Engineer: One helical glutamate, cradled by an antibody loop, marks this site on the target, a CRM domain-containing protein from Thermoprotei. The binder is an antibody Fv.

Target: MSSEKEFRRKLERRDVNRIMSTEKAVIRIGVKGLTEGLLNEIKRQLNARGVIKIRVLKSVREKITEEDLKEFLRKINARIISRRGYVYLVAKT

Starting design: VH: EVKLVESGGDLVKPGGSLKLSCAASGFTFSNYDMSWVRQTPDKRLEWVATITARGKYTYYPDSVKGRFTISRDNAKNTLYLQMSSLKSEDTAMYYCARLLEFSWDDLDYWGQGTTVTVSS VL: DIELTQSPSSLTVTAGEKVTMSCKSSQSFSVGKYVGLDLTWYQQKPGQPPKLLIYWASNRASGVPDRFTGSGSGRDFTLTISSVQAEDLAVYYCQNNRHFTITFGAGTKLELK

The two are predicted to dock like this:
Amino acid sequence: MSSEKEFRRKLERRDVNRIMSTEKAVIRIGVKGLTEGLLNEIKRQLNARGVIKIRVLKSVREKITEEDLKEFLRKINARIISRRGYVYLVAKT
Amino acid sequence: EVKLVESGGDLVKPGGSLKLSCAASGFTFSNYDMSWVRQTPDKRLEWVATITARGKYTYYPDSVKGRFTISRDNAKNTLYLQMSSLKSEDTAMYYCARLLEFSWDDLDYWGQGTTVTVSS
Amino acid sequence: DIELTQSPSSLTVTAGEKVTMSCKSSQSFSVGKYVGLDLTWYQQKPGQPPKLLIYWASNRASGVPDRFTGSGSGRDFTLTISSVQAEDLAVYYCQNNRHFTITFGAGTKLELK
Repeated sequence: MSSEKEFRRKLERRDVNRIMSTEKAVIRIGVKGLTEGLLNEIKRQLNARGVIKIRVLKSVREKITEEDLKEFLRKINARIISRRGYVYLVAKT
Repeated sequence: EVKLVESGGDLVKPGGSLKLSCAASGFTFSNYDMSWVRQTPDKRLEWVATITARGKYTYYPDSVKGRFTISRDNAKNTLYLQMSSLKSEDTAMYYCARLLEFSWDDLDYWGQGTTVTVSS
Repeated sequence: DIELTQSPSSLTVTAGEKVTMSCKSSQSFSVGKYVGLDLTWYQQKPGQPPKLLIYWASNRASGVPDRFTGSGSGRDFTLTISSVQAEDLAVYYCQNNRHFTITFGAGTKLELK
């Protein structure tokens, strides 16, 4: 196994700002809420991508607090690293 | 200016109880997750408890789970640590610390600490 | 359980020298193409509480001088001070918060001759 063929990029604040401005949300959280199925999907996407955007849809914004989302993500060792309104950038720890 | 001031540290006997307070000012307290971290006499740092900004969720290491309770009063801008069943290994300087917004791992402001001594 | 091993336990150097200290994790922090997100460095000067120095392995906290550089990935992280000043006399701790279990290294004490 050659480490010379793998290049790993550090996540910097300008990268976070660019991703939040330009990329579409990979996961949308709607009326079904914070389900086990959603948690498994987020885990799969994080394993594949490392960092993903999650949007909390308008219909559930009063039901799903940021605090609830933090606890939900904690279960799969993930955390919120940026927020813009109800769009969150989430990384696996 | 962010300011955190701990109080309530004392000398207590093993098995005893003690409640620590941390007065917060210079920021919107209710927007921040808060932690207690202790520094034992050998200068090691140990995380003790975390509470979310609205107080809905609390987290503890196994060493204190069931004995310590973190709480907050956002109307008084005050963080608390209720300690019970105290042991000699709980002897430490106890710091109140603020978690950086959107982070579990960055304690960006720390208080000066309050000393708890558990001794016969 | 994640363990953080810091080395050396202490350093004695002359002002102006370059200093490098190590923090090794028992588990890798690499996920996909992003690494080091949960590795933090603190500085604790004598008689003071710890102060945030570096977060996400390499990002300086506000007000931290350019002479402090964090680097590393996977399991191996370093803190470098390019030209040590008298005010840098402190104990330096690394920290992780993986699995929402906050762990600290034992510290590296920096002393000046």

Analyst: That is target E67, held by CDR-H2. Binder residues are marked heavy or light, all others are the target's, and numbering is sequential along each chain. Both the structures and the changes in binding are computed, not measured.

Engineer: What about heavy D33→W / heavy T52→S / light S30→D? Heavy D33 salt-bridges K70, heavy T52 hydrogen-bonds E67, and light S30 grazes R8.

Analyst: The variant ranks far worse than the start, with no reliable pose. Replacing the charge partner of K70 with a bulky ring is a plausible cause.

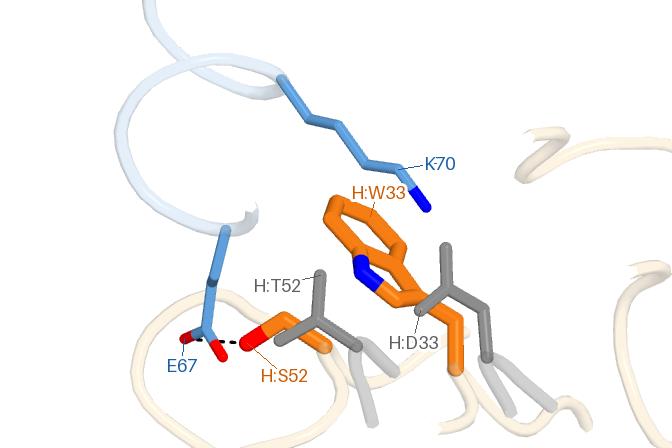
Heavy T52→S / heavy D33→W near E67 and K70, with old side chains gray, new ones orange and target residues blue. These views use one predicted model apiece and draw its polar contacts as dashes; the discussion ignores those that don't recur across predictions.

Engineer: And heavy G55→D / heavy Y57→N / light S58→T? The glycine brushes E67, the tyrosine lies across E67, D68 and E71, hydrogen-bonding D68, and the serine bonds to K10.

Analyst: Predicted binding is far worse, and the placement is uncertain. The acidic helix may repel the added aspartate while losing its aromatic cover.

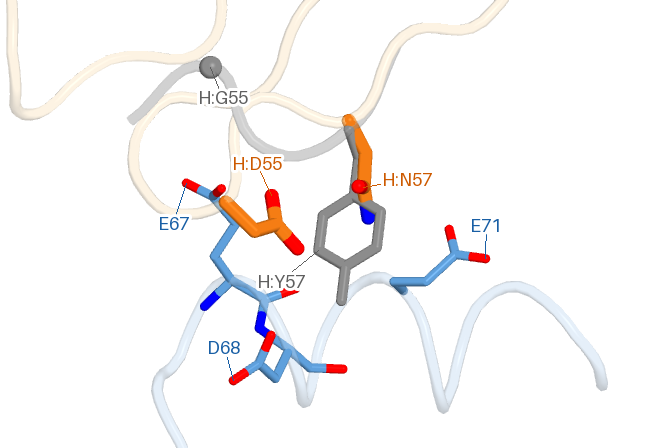
Heavy Y57→N / heavy G55→D overlaid on the earlier pose, beside E67, D68 and E71.

Engineer: In CDR-L3, light H99 hydrogen-bonds N77 and light F100 rests against R74. How does light H99→G / light F100→E fare?

Analyst: It is far less likely to bind, by the model. No dependable pose emerges, perhaps because removing both rings strips the loop of packing surface.

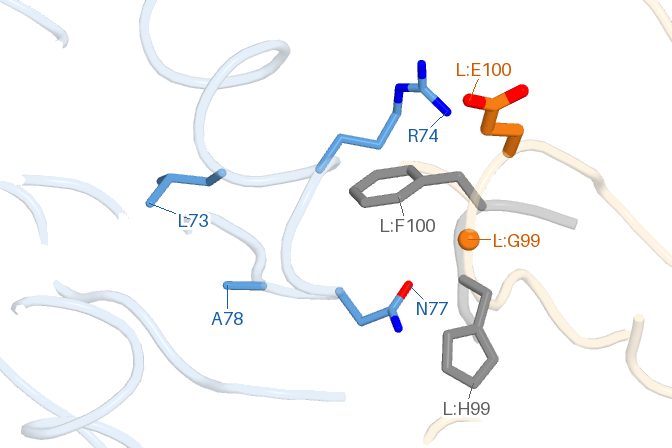
Light H99→G / light F100→E near R74 and N77.

Engineer: What of heavy Y59→E / light R98→Y? The tyrosine hydrogen-bonds E71 and contacts R74, while the arginine skims T93.

Analyst: It ranks far worse. The new contacts are unclear, but a glutamate facing E71 would probably be repelled.

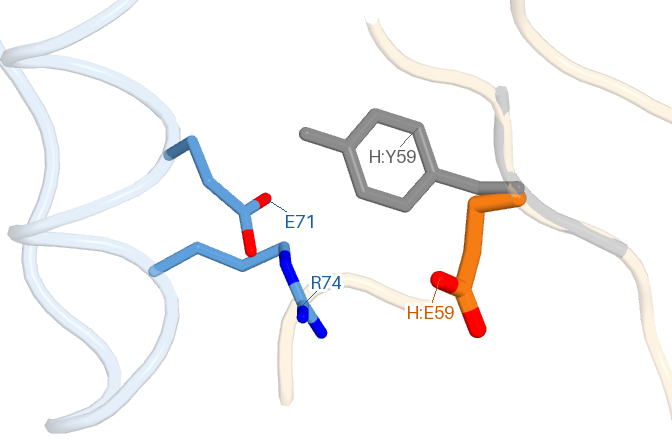
Heavy Y59→E overlaid on the earlier pose, beside E71 and R74.

Engineer: Take light W56→Y / light R98→A / light F100→Y. The tryptophan covers L11, V16 and I81, and the others meet T93 and R74, respectively.

Analyst: This is predicted to bind worse, without a trustworthy pose. Tyrosine may cover that hydrophobic patch less fully, though no edit is isolated.

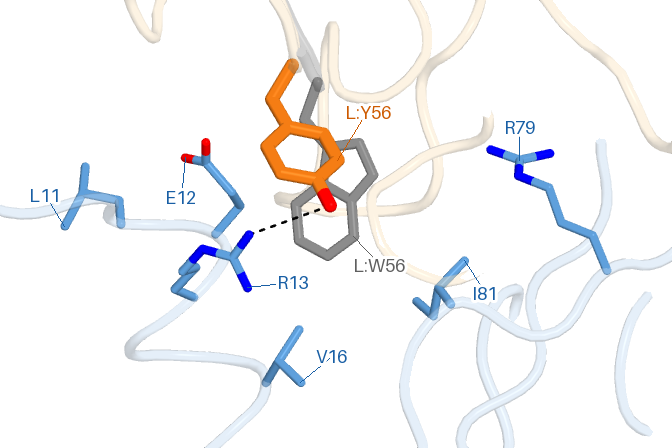
Light W56→Y near L11, V16 and I81.

Engineer: How about heavy Y57→R / heavy E101→Q / light R98→Y? The tyrosine lines the acidic helix, the glutamate pairs with R83, and the arginine grazes T93.

Analyst: It ranks far worse, so the start remains the working design. The pose is unresolved; arginine's favorable charge may not repay a lost ring and salt bridge.

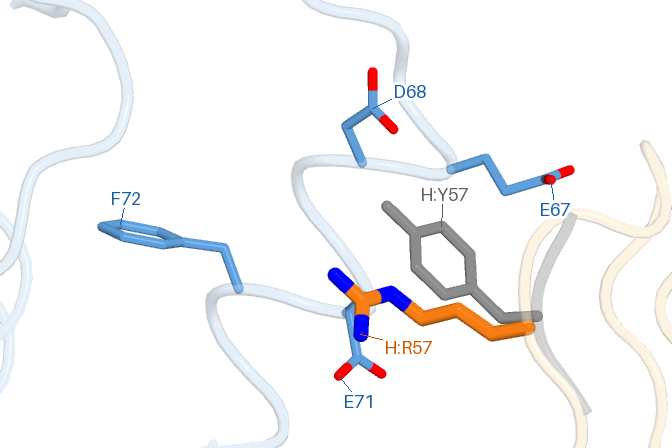
Heavy Y57→R overlaid on the earlier pose, beside E67, D68 and E71.

Engineer: Heavy A53 just reaches E67, and light V31 leans on K92. What does heavy A53→S / light V31→N do?

Analyst: It is predicted to bind better, and both edits enter the working design. Light N31 hydrogen-bonds the backbone of G50 and K92, while heavy S53 stays marginal, so an amide meeting exposed backbone is the likelier explanation. Elsewhere, light N59 gains a bond to the L11 backbone, and light Y55 loses one to R13.

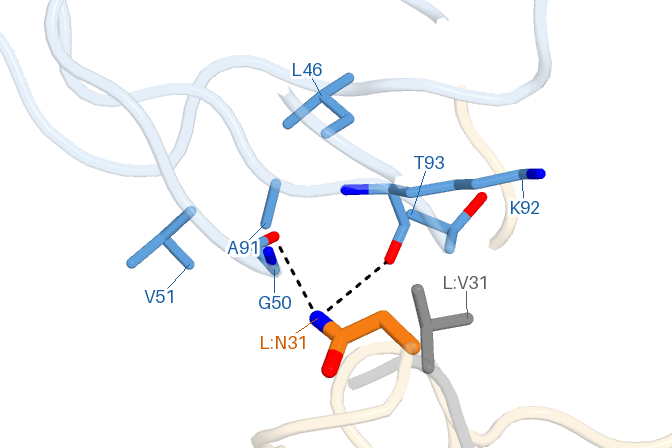
Light V31→N near G50 and K92.

Engineer: And heavy F102→P / light N97→H / light H99→Q? In the working design, the phenylalanine contacts E66 and I80, the asparagine makes a backbone hydrogen bond with R79, and the histidine touches R79.

Analyst: The variant ranks better, and all three carry forward. Light H97 both packs against and hydrogen-bonds R79, which also gains a backbone bond from light L37. Heavy P102 and light Q99 make only glancing contacts, suggesting the benefit lies around R79.

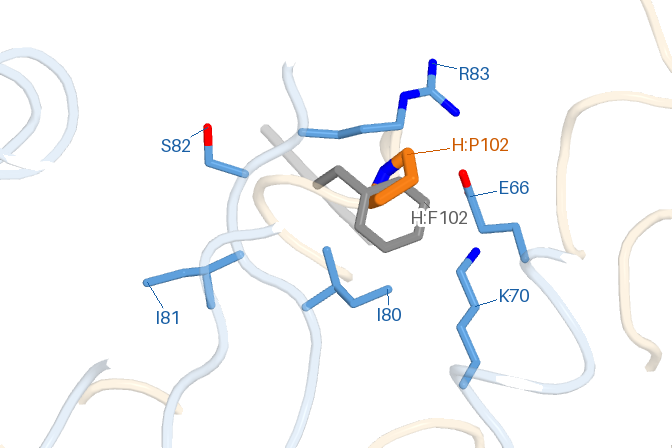
Heavy F102→P near E66, I80, I81 and S82.

Engineer: Consider heavy T52→S / heavy W104→N / light S30→D. The threonine bonds to E67, the tryptophan now only brushes I81, and the serine grazes R8.

Analyst: By the model it is more likely to bind, and it becomes the working design. Heavy S52 keeps the E67 bond, heavy N104 skims K70 and R79, and light D30 salt-bridges R9. That pairing and new bonds to T93 may explain the gain. Two of these edits also accompany heavy D33→W, which points to that tryptophan as the first variant's problem.

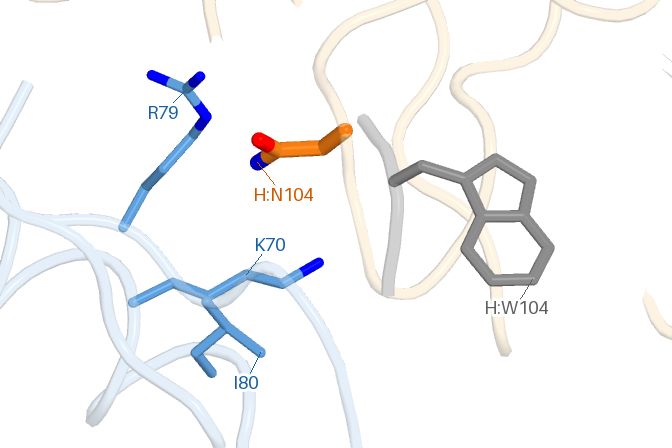
Heavy W104→N near K70, R79 and I80, with the old binder overlaid on the new pose.

Engineer: What about light N31→S / light Y34→H / light S58→E? The asparagine holds G50 and K92, the tyrosine spans R9, K10, L11 and V51, and the serine grazes K10.

Analyst: It ranks worse. Light E58 gains a salt bridge with K10, but light S31 loses the backbone bonds and light H34 covers only G50 and V51. The smaller side chains probably lack reach.

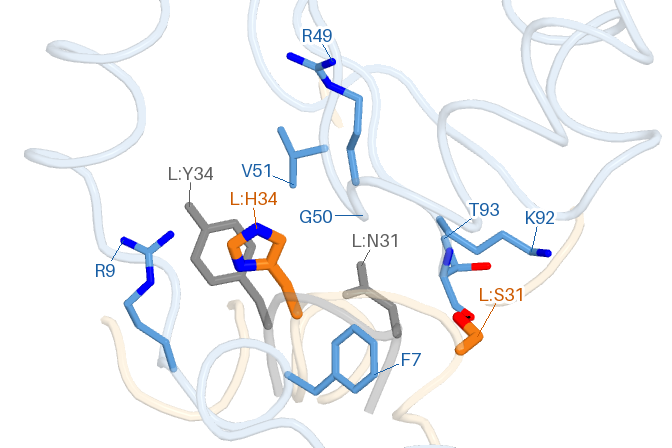
Light Y34→H / light N31→S near R9, G50, V51 and K92.

Engineer: And heavy R54→M / heavy Y59→F / light V35→R? The arginine and valine make backbone bonds with E67 and R9, respectively, and the tyrosine hydrogen-bonds E71.

Analyst: Binding is predicted to be far worse, with no settled pose. Possibly the E71 bond is missed, and positive charge moves from an acidic neighborhood into a basic one.

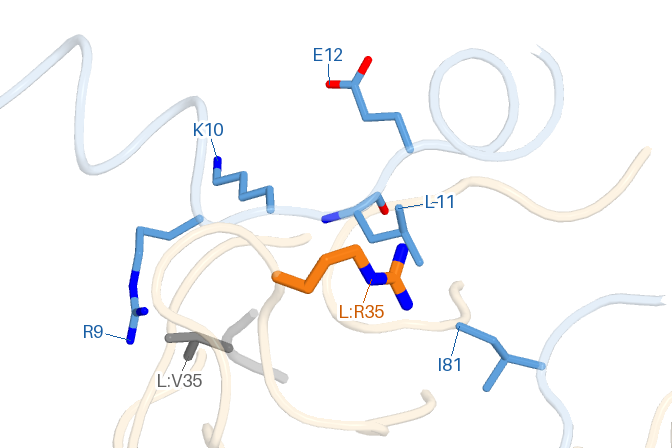
Light V35→R overlaid on the earlier pose, beside R9, K10 and L11.

Engineer: Light D38 and light H97 both hold R79, and light Q99 contacts N77 and T93. What follows from light D38→Q / light H97→N / light Q99→H?

Analyst: It ranks about the same, and the working design stays. One salt bridge to R79 goes, but light N97 makes a backbone bond there, and light H99 hydrogen-bonds N77 and meets R74. The changes may cancel.

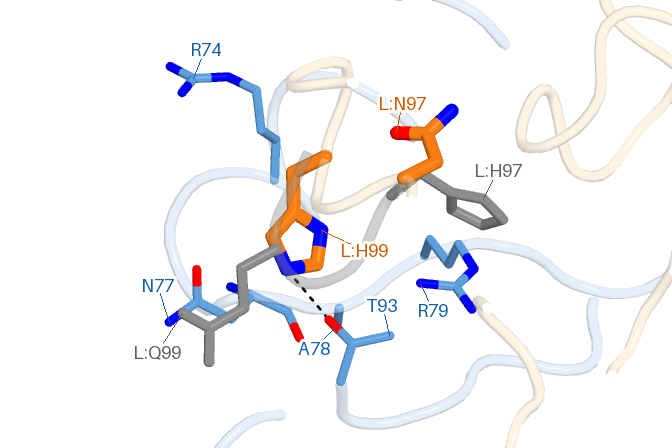
Light Q99→H / light H97→N near R74, N77 and R79, with the old binder overlaid on the new pose.

Engineer: How does light D30→Q / light Y34→V / light V35→Y do? All three old residues contact R9, the aspartate through a salt bridge.

Analyst: It is less likely to bind, by the model. Light Q30 bonds to R8 instead, and light V34 keeps only L11 and V51. Although light Y35 spreads over R8 to K10, that apparently cannot offset the looser hold on R9.

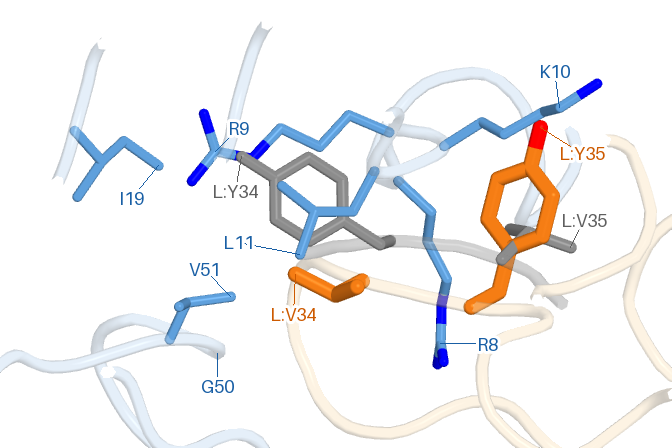
Light Y34→V / light V35→Y near R8, R9, L11 and V51.

Engineer: Take light Y55→D / light N59→I / light F100→L. The tyrosine again bonds to R13, the asparagine to the L11 and R13 backbone, and the phenylalanine now spans R74, N77 to R79, and T93.

Analyst: This ranks worse. Light D55 salt-bridges R13, but light I59 merely rests on E12 and light L100 reaches only R74. Lost backbone bonds and ring packing likely outweigh the new charge pair.

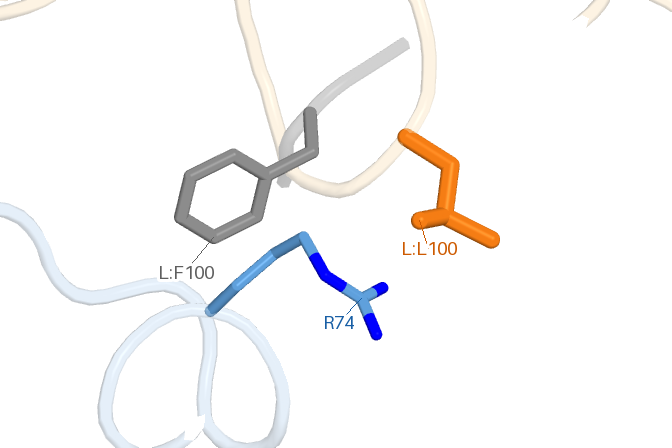
Light F100→L near R74, with the old binder overlaid on the new pose.

Engineer: What of heavy S52→D / heavy S103→F / light H97→L? The first serine bonds to E67, the second skims R79 to I81, and the histidine holds R79.

Analyst: It is predicted to bind far worse and cannot be placed reliably. Repulsion from E67, crowding by phenylalanine and a lost R79 bond could each contribute.

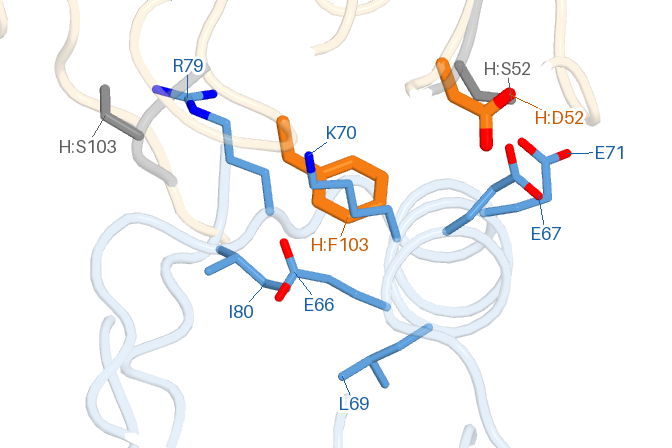
Heavy S103→F / heavy S52→D overlaid on the earlier pose, beside E67, K70, R79 and I80.

Engineer: And heavy N104→T / light N59→L? The former brushes K70 and R79, and the latter bonds to the L11 and R13 backbone.

Analyst: The pair ranks worse. Heavy T104 makes no lasting contact, and light L59 hardly reaches L11. Like isoleucine, leucine has no side-chain amide to bond with, which is the probable cost.

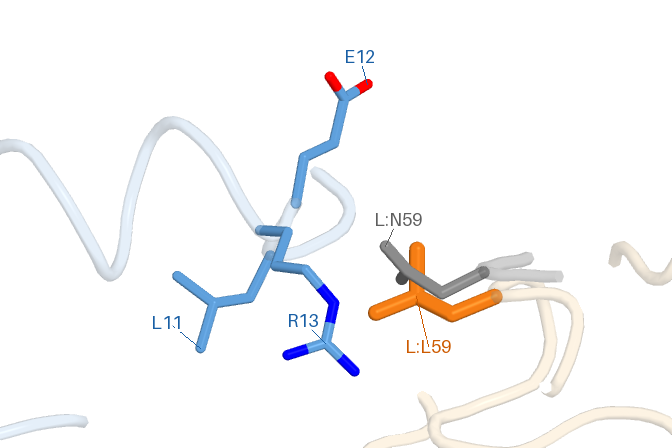
Light N59→L near L11, E12 and R13.

Engineer: How about heavy D33→E / light K33→P / light Y34→E? The aspartate pairs with K70, the lysine makes a backbone bond with R9, and the tyrosine covers R9 to L11 and V51.

Analyst: By the model, it is far less likely to bind. Heavy E33 switches to R74, while light P33 and light E34 only graze the target. CDR-L1 seems to lose its seating, though the shifted salt bridge may matter too.

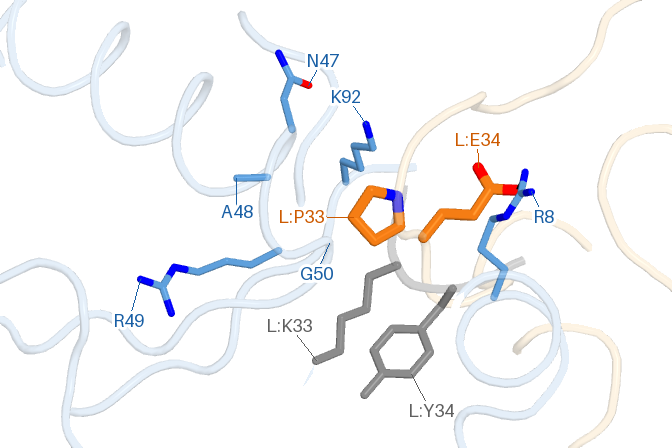
Light Y34→E / light K33→P near R8, R49 and G50, with the old binder overlaid on the new pose.

Engineer: Which design ranks best overall?

Analyst: The working design, carrying heavy T52→S / A53→S / F102→P / W104→N and light S30→D / V31→N / N97→H / H99→Q. It ranks far better than the start, with a confidently predicted interface.

Final design: VH: EVKLVESGGDLVKPGGSLKLSCAASGFTFSNYDMSWVRQTPDKRLEWVATISSRGKYTYYPDSVKGRFTISRDNAKNTLYLQMSSLKSEDTAMYYCARLLEPSNDDLDYWGQGTTVTVSS VL: DIELTQSPSSLTVTAGEKVTMSCKSSQSFDNGKYVGLDLTWYQQKPGQPPKLLIYWASNRASGVPDRFTGSGSGRDFTLTISSVQAEDLAVYYCQNHRQFTITFGAGTKLELK

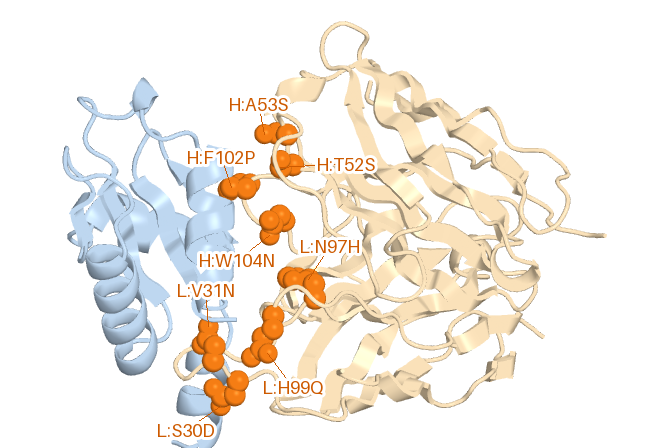
The final complex, with the target pale blue, the binder pale orange and side chains that differ from the start as orange spheres.

Engineer: So what does this target want from a binder?

Analyst: The edits come in groups, so individual roles are inferred. Along the acidic helix, the predictions favor a small hydroxyl at heavy 52, tyrosines at heavy 57 and 59, and aspartate at heavy 33 for K70. On the neighboring strand, heavy E101 and heavy D105 supply acids for R83 and R79.

For the light chain, they favor aspartate at light 30 for R9, asparagines at light 31 and 59 for exposed backbone, and broad rings at light Y34, light W56 and light F100. They disfavor acids facing E67 or E71, added positive charge beside R9, and giving up aromatic packing or backbone bonds for a new salt bridge.